# A nanobody on a BtpA/SgcQ family protein: what each mutation does

The target is a bacterial protein of the BtpA/SgcQ family, and the binder is a nanobody of 118 residues. Both are numbered sequentially along the chains shown here.

Target sequence: MNRFRALFPGDKTIIGMIHLPPLPGYPESRGIDHAIQHAVADLHVLEQAGVDGVWIENEYDRPHRVTAEPETIAAMTAITRTVVQESNGVIVGCEILLNDPKASLAVARMSGAGFIRTDYFVDAMTRPEYGEFEIDADNLLIYRSAIDADDILILADIQVKYARMIRKRPLRESAQLACEKQADAIVVTGDLTGDAPVVEHLREAAKGVAASGQDTPILIGSGLDAKNATTLLADCGGAIVGTALMRDKAVDAGSVRALMRSLGN

Starting nanobody: QVQLQESGGGLVQAGGSLRLSCAASGSTGRLLVMGWYRQAPGKEREFVAAIRRRGSTDYADSVKGRFTISRDNAKNTVYLQMNSLKPEDTAVYYCAVYEGGYGSRNYWGQGTQVTVSS

Structures and outcomes alike are computed, not measured: any binding effect described here is a model's prediction, and whether any of these designs really binds is unknown.

Let us look at how the starting design sits. Its central feature is the target's loop residue Pro9, which is covered by binder residues Val33 from CDR1, Phe47 from the framework, and Ala50, Arg52 and Asp58 from CDR2. Arg52 also forms a salt bridge with the target's Asp52. To one side, CDR1 reaches the target's 87–91 stretch, where Arg30 hydrogen-bonds to the backbone of Ser87 and Leu32 lies against Ile91. CDR3 covers the rest: Tyr98 rests on Leu7 and Ile91, Tyr102 on Arg81 and Met110, Ser104 on Gly112, and Arg105 pairs with Asp148. This design is our first template, and each mutant is compared with the template of its moment.

## 1. N106F

The first mutation is at the end of CDR3, asparagine to phenylalanine. Predicted affinity rises, and the mutant becomes the new template.

In the starting design, Asn106 offers the target one contact, a hydrogen bond from its own backbone to Asp151. Phe106 keeps that bond and adds a side chain that lies against Ala6 and Leu7, on a target helix. Those two residues are nonpolar, so an aromatic ring probably suits them better than a polar amide does. Elsewhere, Arg54 gains a hydrogen bond to the backbone of the target's Glu47.

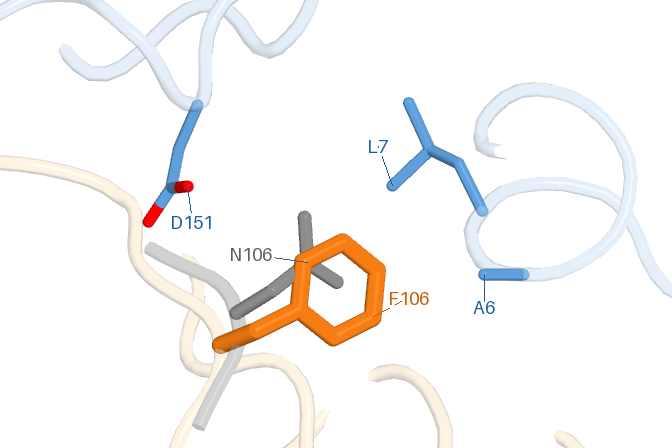
Close-up of N106F with target residues Ala6, Leu7 and Asp151; the old side chain is gray, the new one orange and the target blue. Throughout, dashed lines are the polar contacts of just the one model drawn; a bond that most other predictions lack is treated as absent in the text.

## 2. R52F

Now to CDR2, where arginine becomes phenylalanine. This mutant scores far below the template, which stays in place.

Arg52 does two jobs in the template: its side chain hydrogen-bonds to the backbone of Pro9 and forms a salt bridge with Asp52. With Phe52, the model cannot settle on a trustworthy placement, so there are no new contacts to read. The likely reason is charge: phenylalanine has none to offer the target's aspartate.

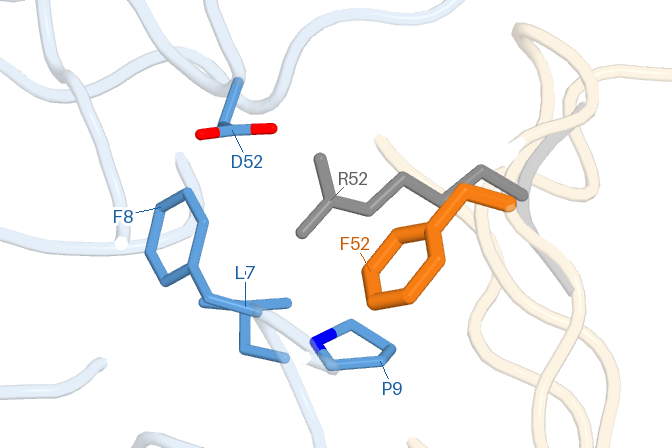
Close-up of R52F, laid onto the earlier design's pose, with target residues Leu7, Phe8, Pro9 and Asp52.

## 3. L32G

In CDR1, leucine gives way to glycine. Predicted affinity falls steeply, and the template is unchanged.

Leu32 rests on Ile91, a nonpolar residue in a target strand. Glycine has no side chain to put there, which plausibly leaves Ile91 without its greasy partner. The mutant's overall placement is also too uncertain to say what takes over.

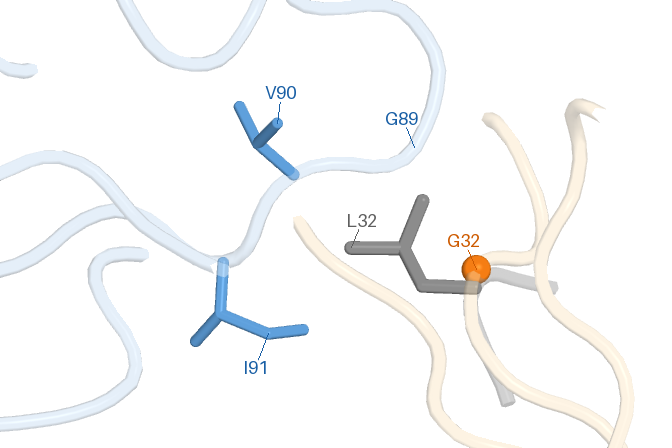
Close-up of L32G with target residues Gly89, Val90 and Ile91.

## 4. R105N

Back in CDR3, arginine becomes asparagine. The mutant comes out behind in the prediction, plainly though not drastically, and the template is kept.

Arg105 has a mixed setting: it forms a salt bridge with the target's Asp148 but also lies close to the like-charged Arg109. Asn105 makes neither contact and only grazes Asp151. Losing the positive charge opposite Asp148 probably costs more than relief from Arg109 returns. Meanwhile, the binder's Arg52 moves its hydrogen bond from the backbone of Pro9 to that of Asp52.

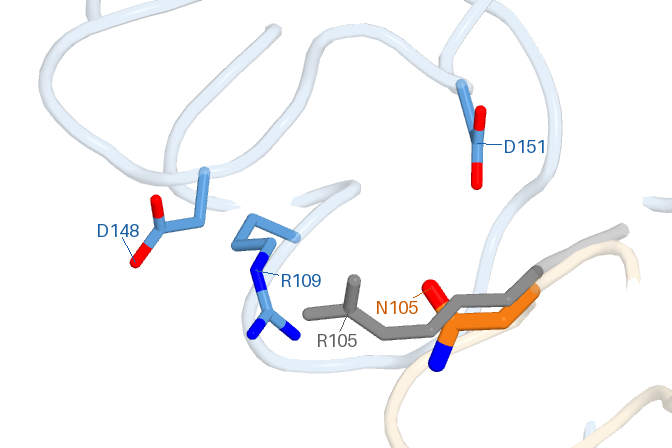
Close-up of R105N with target residues Arg109, Asp148 and Asp151.

## 5. R52W

Position 52 of the binder comes round again, this time with tryptophan. It scores far below the template, which carries on.

The contacts at stake are the same: the hydrogen bond to the backbone of Pro9 and the salt bridge with Asp52. Again the model offers no dependable pose. Tryptophan is larger than phenylalanine but equally uncharged, so both results fit the idea that this spot calls for a positive charge rather than an aromatic surface.

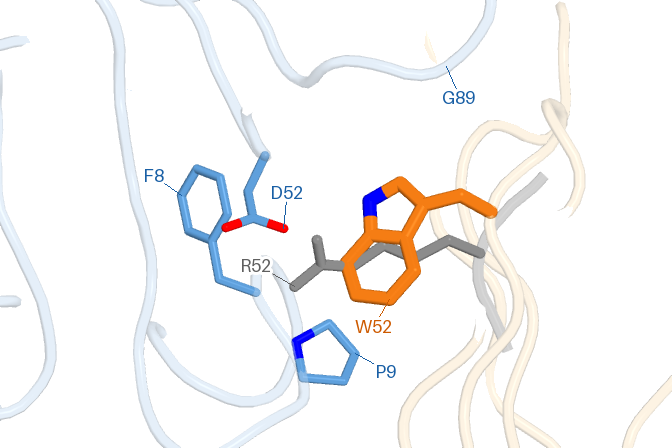
Close-up of R52W with target residues Phe8, Pro9, Asp52 and Gly89.

## 6. Y98D

This mutation exchanges a CDR3 tyrosine for aspartate. Predicted affinity drops a long way, and the template stands.

Tyr98 lies across Leu7 and Ile91, two nonpolar target residues. Aspartate is smaller and negatively charged, a poor match for such a surface, and that may be why the predicted complex loses its definition. No replacement contacts can be relied on.

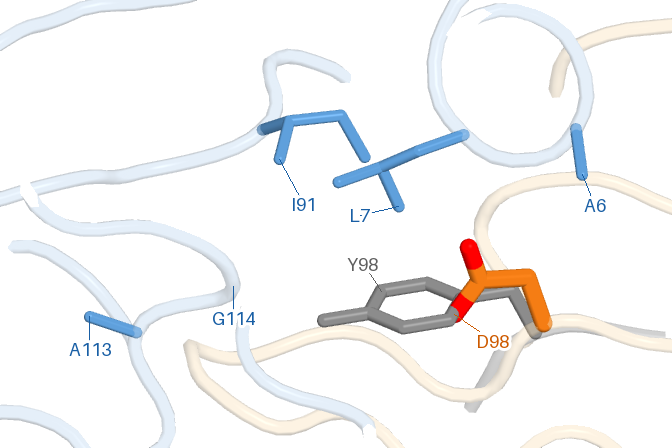
Close-up of Y98D, laid onto the earlier design's pose, with target residues Ala6, Leu7, Ile91, Ala113 and Gly114.

## 7. S104Y

Still in CDR3, serine becomes tyrosine. The mutant lands far behind in the prediction, so the template does not change.

Ser104 is small and sits right against Gly112 in a target loop, with its side chain hydrogen-bonded to that glycine's backbone. Tyrosine also has a hydroxyl, so polarity alone is unlikely to be the problem. Its bulk is the likelier one, in a place where the template has a small residue. The model finds no firm arrangement for the mutant.

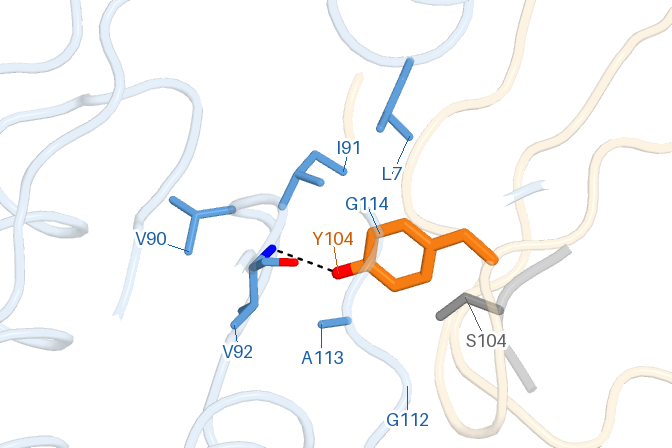
Close-up of S104Y with target residues Leu7, Val90, Ile91, Val92, Gly112, Ala113 and Gly114.

## 8. A50L

Next comes a CDR2 alanine changed to leucine. It scores far below the template, which remains.

Ala50 touches Pro9 at the centre of the interface. Leucine is nonpolar too, so the character of the contact is preserved and only the size grows. That extra size probably crowds Pro9, since the mutant no longer yields a pose worth trusting.

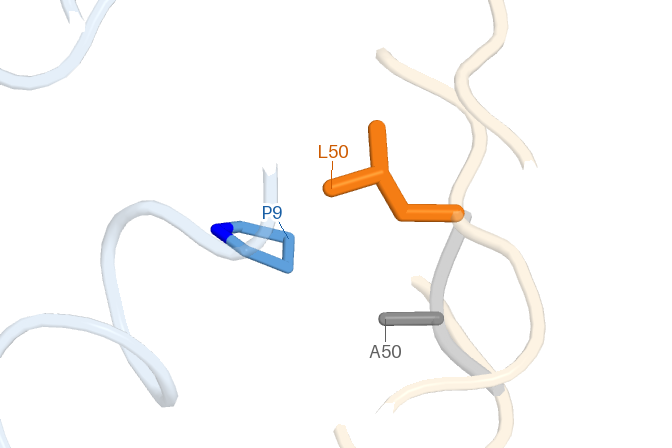
Close-up of A50L with target residue Pro9.

## 9. R30M

In CDR1, arginine is replaced by methionine. Predicted affinity holds about level, and with no gain to carry forward, the template stays.

The side chain of Arg30 hydrogen-bonds to the backbone of Ser87. Met30 gives that up and makes only slight contact with Ser87 and Asn88. There are knock-on changes as well: the binder's Arg54 leaves Gly89, and its Asp58 comes near the target's Asp11, a like charge. On paper these look like losses, yet the prediction hardly moves, and the contacts do not explain why.

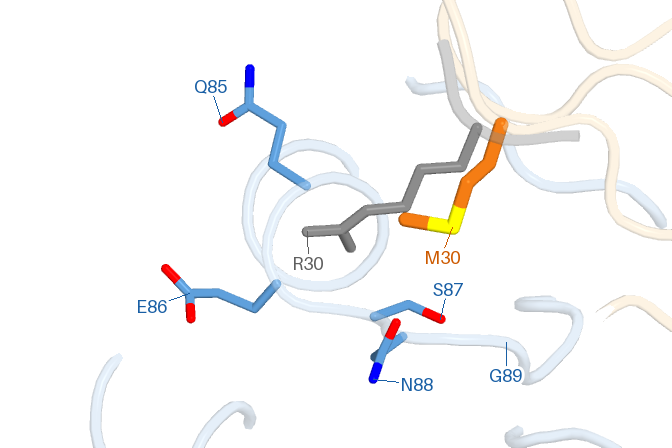
Close-up of R30M with target residues Gln85, Glu86, Ser87, Asn88 and Gly89.

## 10. Y98S

Tyr98 returns, now mutated to serine. Predicted affinity falls heavily, and the template is retained.

Serine carries no charge, unlike the aspartate seen earlier at this position, yet the mutant again lacks a reliable placement. What the two replacements share is that they are small and polar where the template has a large aromatic ring against Leu7 and Ile91. Losing that ring is therefore the simplest inference for both.

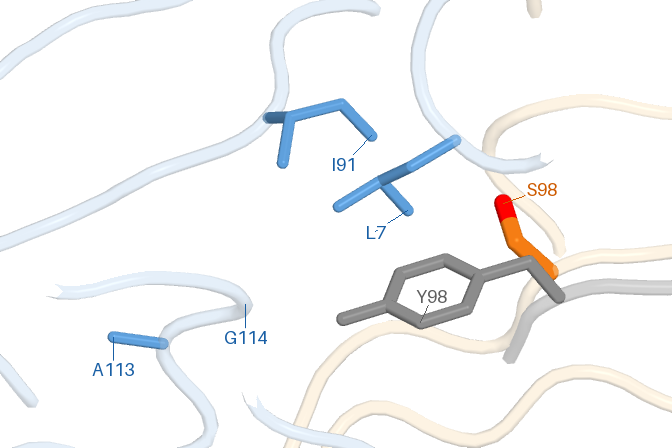
Close-up of Y98S with target residues Leu7, Ile91, Ala113 and Gly114.

## 11. F106P

Here the template's Phe106 becomes proline. The mutant scores far below the template, which is left as it was.

Phe106 covers Ala6 and Leu7 and makes a backbone hydrogen bond to Asp151. Proline is nonpolar but smaller and not aromatic, so it probably covers the helix less well. That cannot be the whole story: the original Asn106 lacked the helix contact too, and still gave a well-defined complex. With no dependable pose for Pro106, the rest stays open.

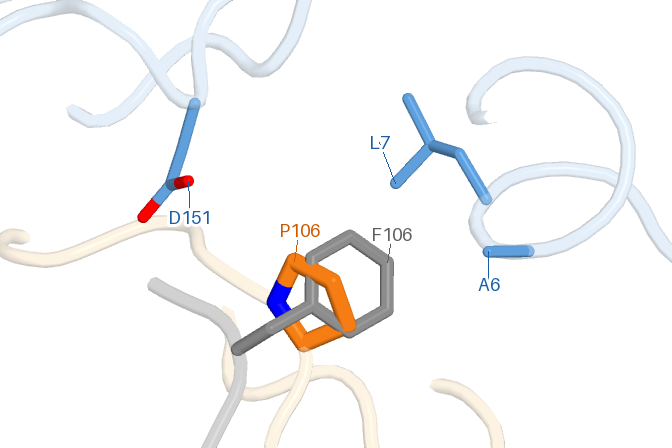
Close-up of F106P with target residues Ala6, Leu7 and Asp151.

## 12. D58Y

In CDR2, aspartate turns into tyrosine. Predicted affinity rises by a wide margin, and this mutant becomes the template.

Asp58 sits on Pro9 and Gly10 and hydrogen-bonds to the backbone of Gly10. Tyr58 stays on the same two residues but drops that bond, and the binder's Arg52 loses its own bond to the backbone of Pro9. So the gain comes despite two fewer hydrogen bonds. A broad aromatic ring is probably a better partner for proline than a small charged group.

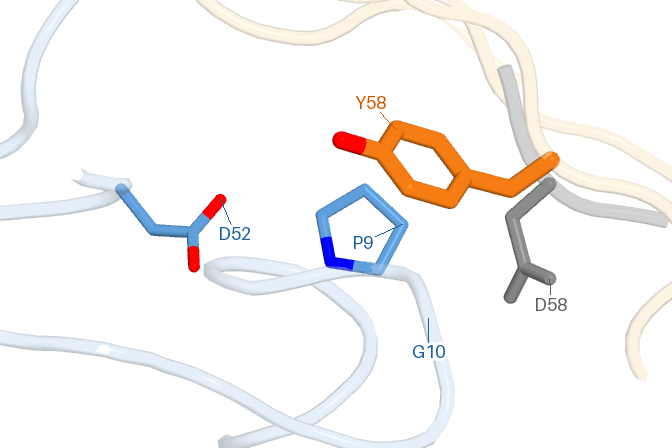
Close-up of D58Y with target residues Pro9, Gly10 and Asp52.

## 13. Y102R

This CDR3 mutation swaps tyrosine for arginine. The mutant comes out level with the template in the prediction, and the template is not replaced.

Tyr102 looks busy: it hydrogen-bonds to Arg81 and Gln85, lies on Arg81, and makes a backbone hydrogen bond to Arg109. Arg102 keeps only a light touch on Arg109. Arginine brings a positive charge towards a positively charged patch, which one might expect to hurt, but the contacts do not account for the flat result.

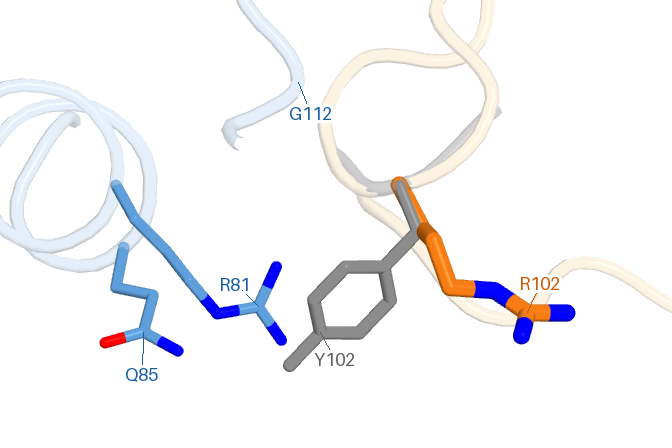
Close-up of Y102R with target residues Arg81, Gln85 and Gly112.

## 14. R105E

Arg105 is mutated once more, to glutamate. The mutant falls behind in the prediction, by a clear but moderate step, and the template continues.

The salt bridge with Asp148 disappears, and Glu105 barely meets Asp151. Glutamate reverses the charge, placing a negative group in an acidic neighbourhood. Asparagine, which is neutral, also lost ground here, so the shared inference is that the positive charge matters. Leu32 does gain contact with Gly89, without rescuing the score.

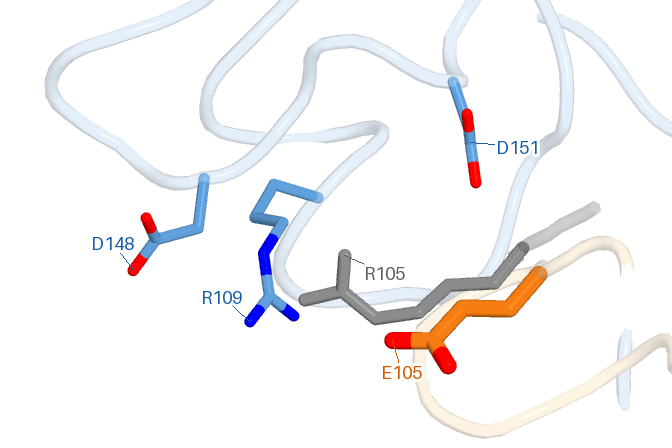
Close-up of R105E with target residues Arg109, Asp148 and Asp151.

## 15. R53Y

In CDR2, arginine becomes tyrosine. The mutant comes out ahead in the prediction and takes over as the template.

Arg53 hydrogen-bonds to Asn88 in a target loop. Tyr53 instead lies over Asn88 and its neighbour Gly89, and Leu32 now reaches Gly89 as well. There are costs: Tyr98 lets go of Ile91, and Tyr102 no longer rests on Arg81. The aromatic ring's broader contact with the loop probably outweighs them.

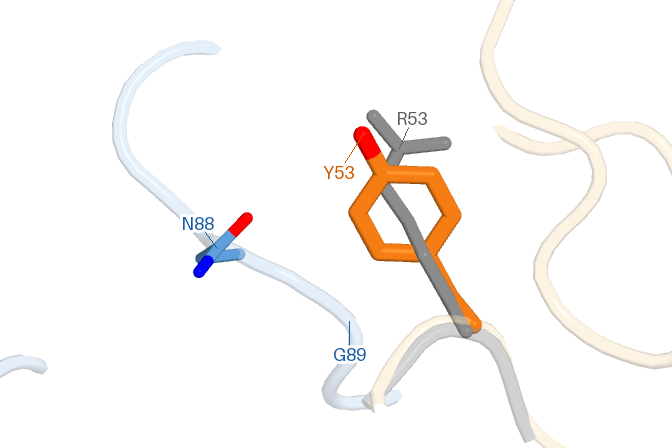
Close-up of R53Y with target residues Asn88 and Gly89.

## 16. Y102R

The same mutation as before now meets a different template, one carrying Tyr53. Predicted affinity is again essentially unchanged, and the template is kept.

This time Tyr102 has little to lose, with only faint contact to Arg81, Arg109 and Gly112. Arg102 has no lasting contact with the target at all, while Arg30 picks up a hydrogen bond to Asn88. A side chain that contributes so little can plausibly be exchanged at little cost.

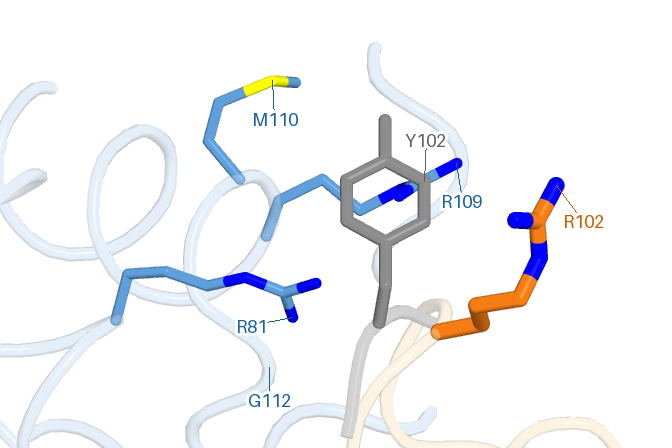
Close-up of Y102R with target residues Arg81, Arg109, Met110 and Gly112.

## The final design

The best design overall is the last template, which differs from the start by R53Y/D58Y/N106F. It scores far above the starting design, and its modelled interface is confident.

Final nanobody: QVQLQESGGGLVQAGGSLRLSCAASGSTGRLLVMGWYRQAPGKEREFVAAIRYRGSTYYADSVKGRFTISRDNAKNTVYLQMNSLKPEDTAVYYCAVYEGGYGSRFYWGQGTQVTVSS

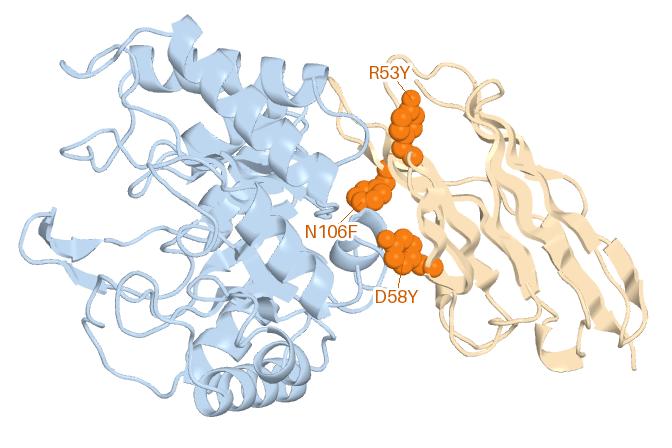
The whole final complex, with the target pale blue, the binder pale orange and the side chains that differ from the start shown as orange spheres.

## What this target wants from a binder

The predictions favor an aromatic surface in three places. Tyrosine at 58 suits Pro9 and Gly10, tyrosine at 53 suits the Asn88–Gly89 loop, and phenylalanine at 106 suits Ala6 and Leu7. Each was tested alone against its template, so each earns its own credit, though the reasons remain inferences. Tyr98 belongs with them, since small polar replacements fare badly over Leu7.

Positive charge is favored at two binder positions that face target aspartates: Arg52 opposite Asp52, and Arg105 opposite Asp148. Aromatic residues at 52 are predicted to be very costly, while neutral or negative ones at 105 cost less.

Size matters as well. Leu32 should keep its nonpolar bulk near Ile91, whereas Ala50 against Pro9 and Ser104 against Gly112 appear to need to stay small; only one larger residue was tried at each. Proline at 106 is best avoided, for reasons not fully clear. Positions 30 and 102 look tolerant of the single replacement tried at each, which makes them reasonable places to vary when other properties need attention.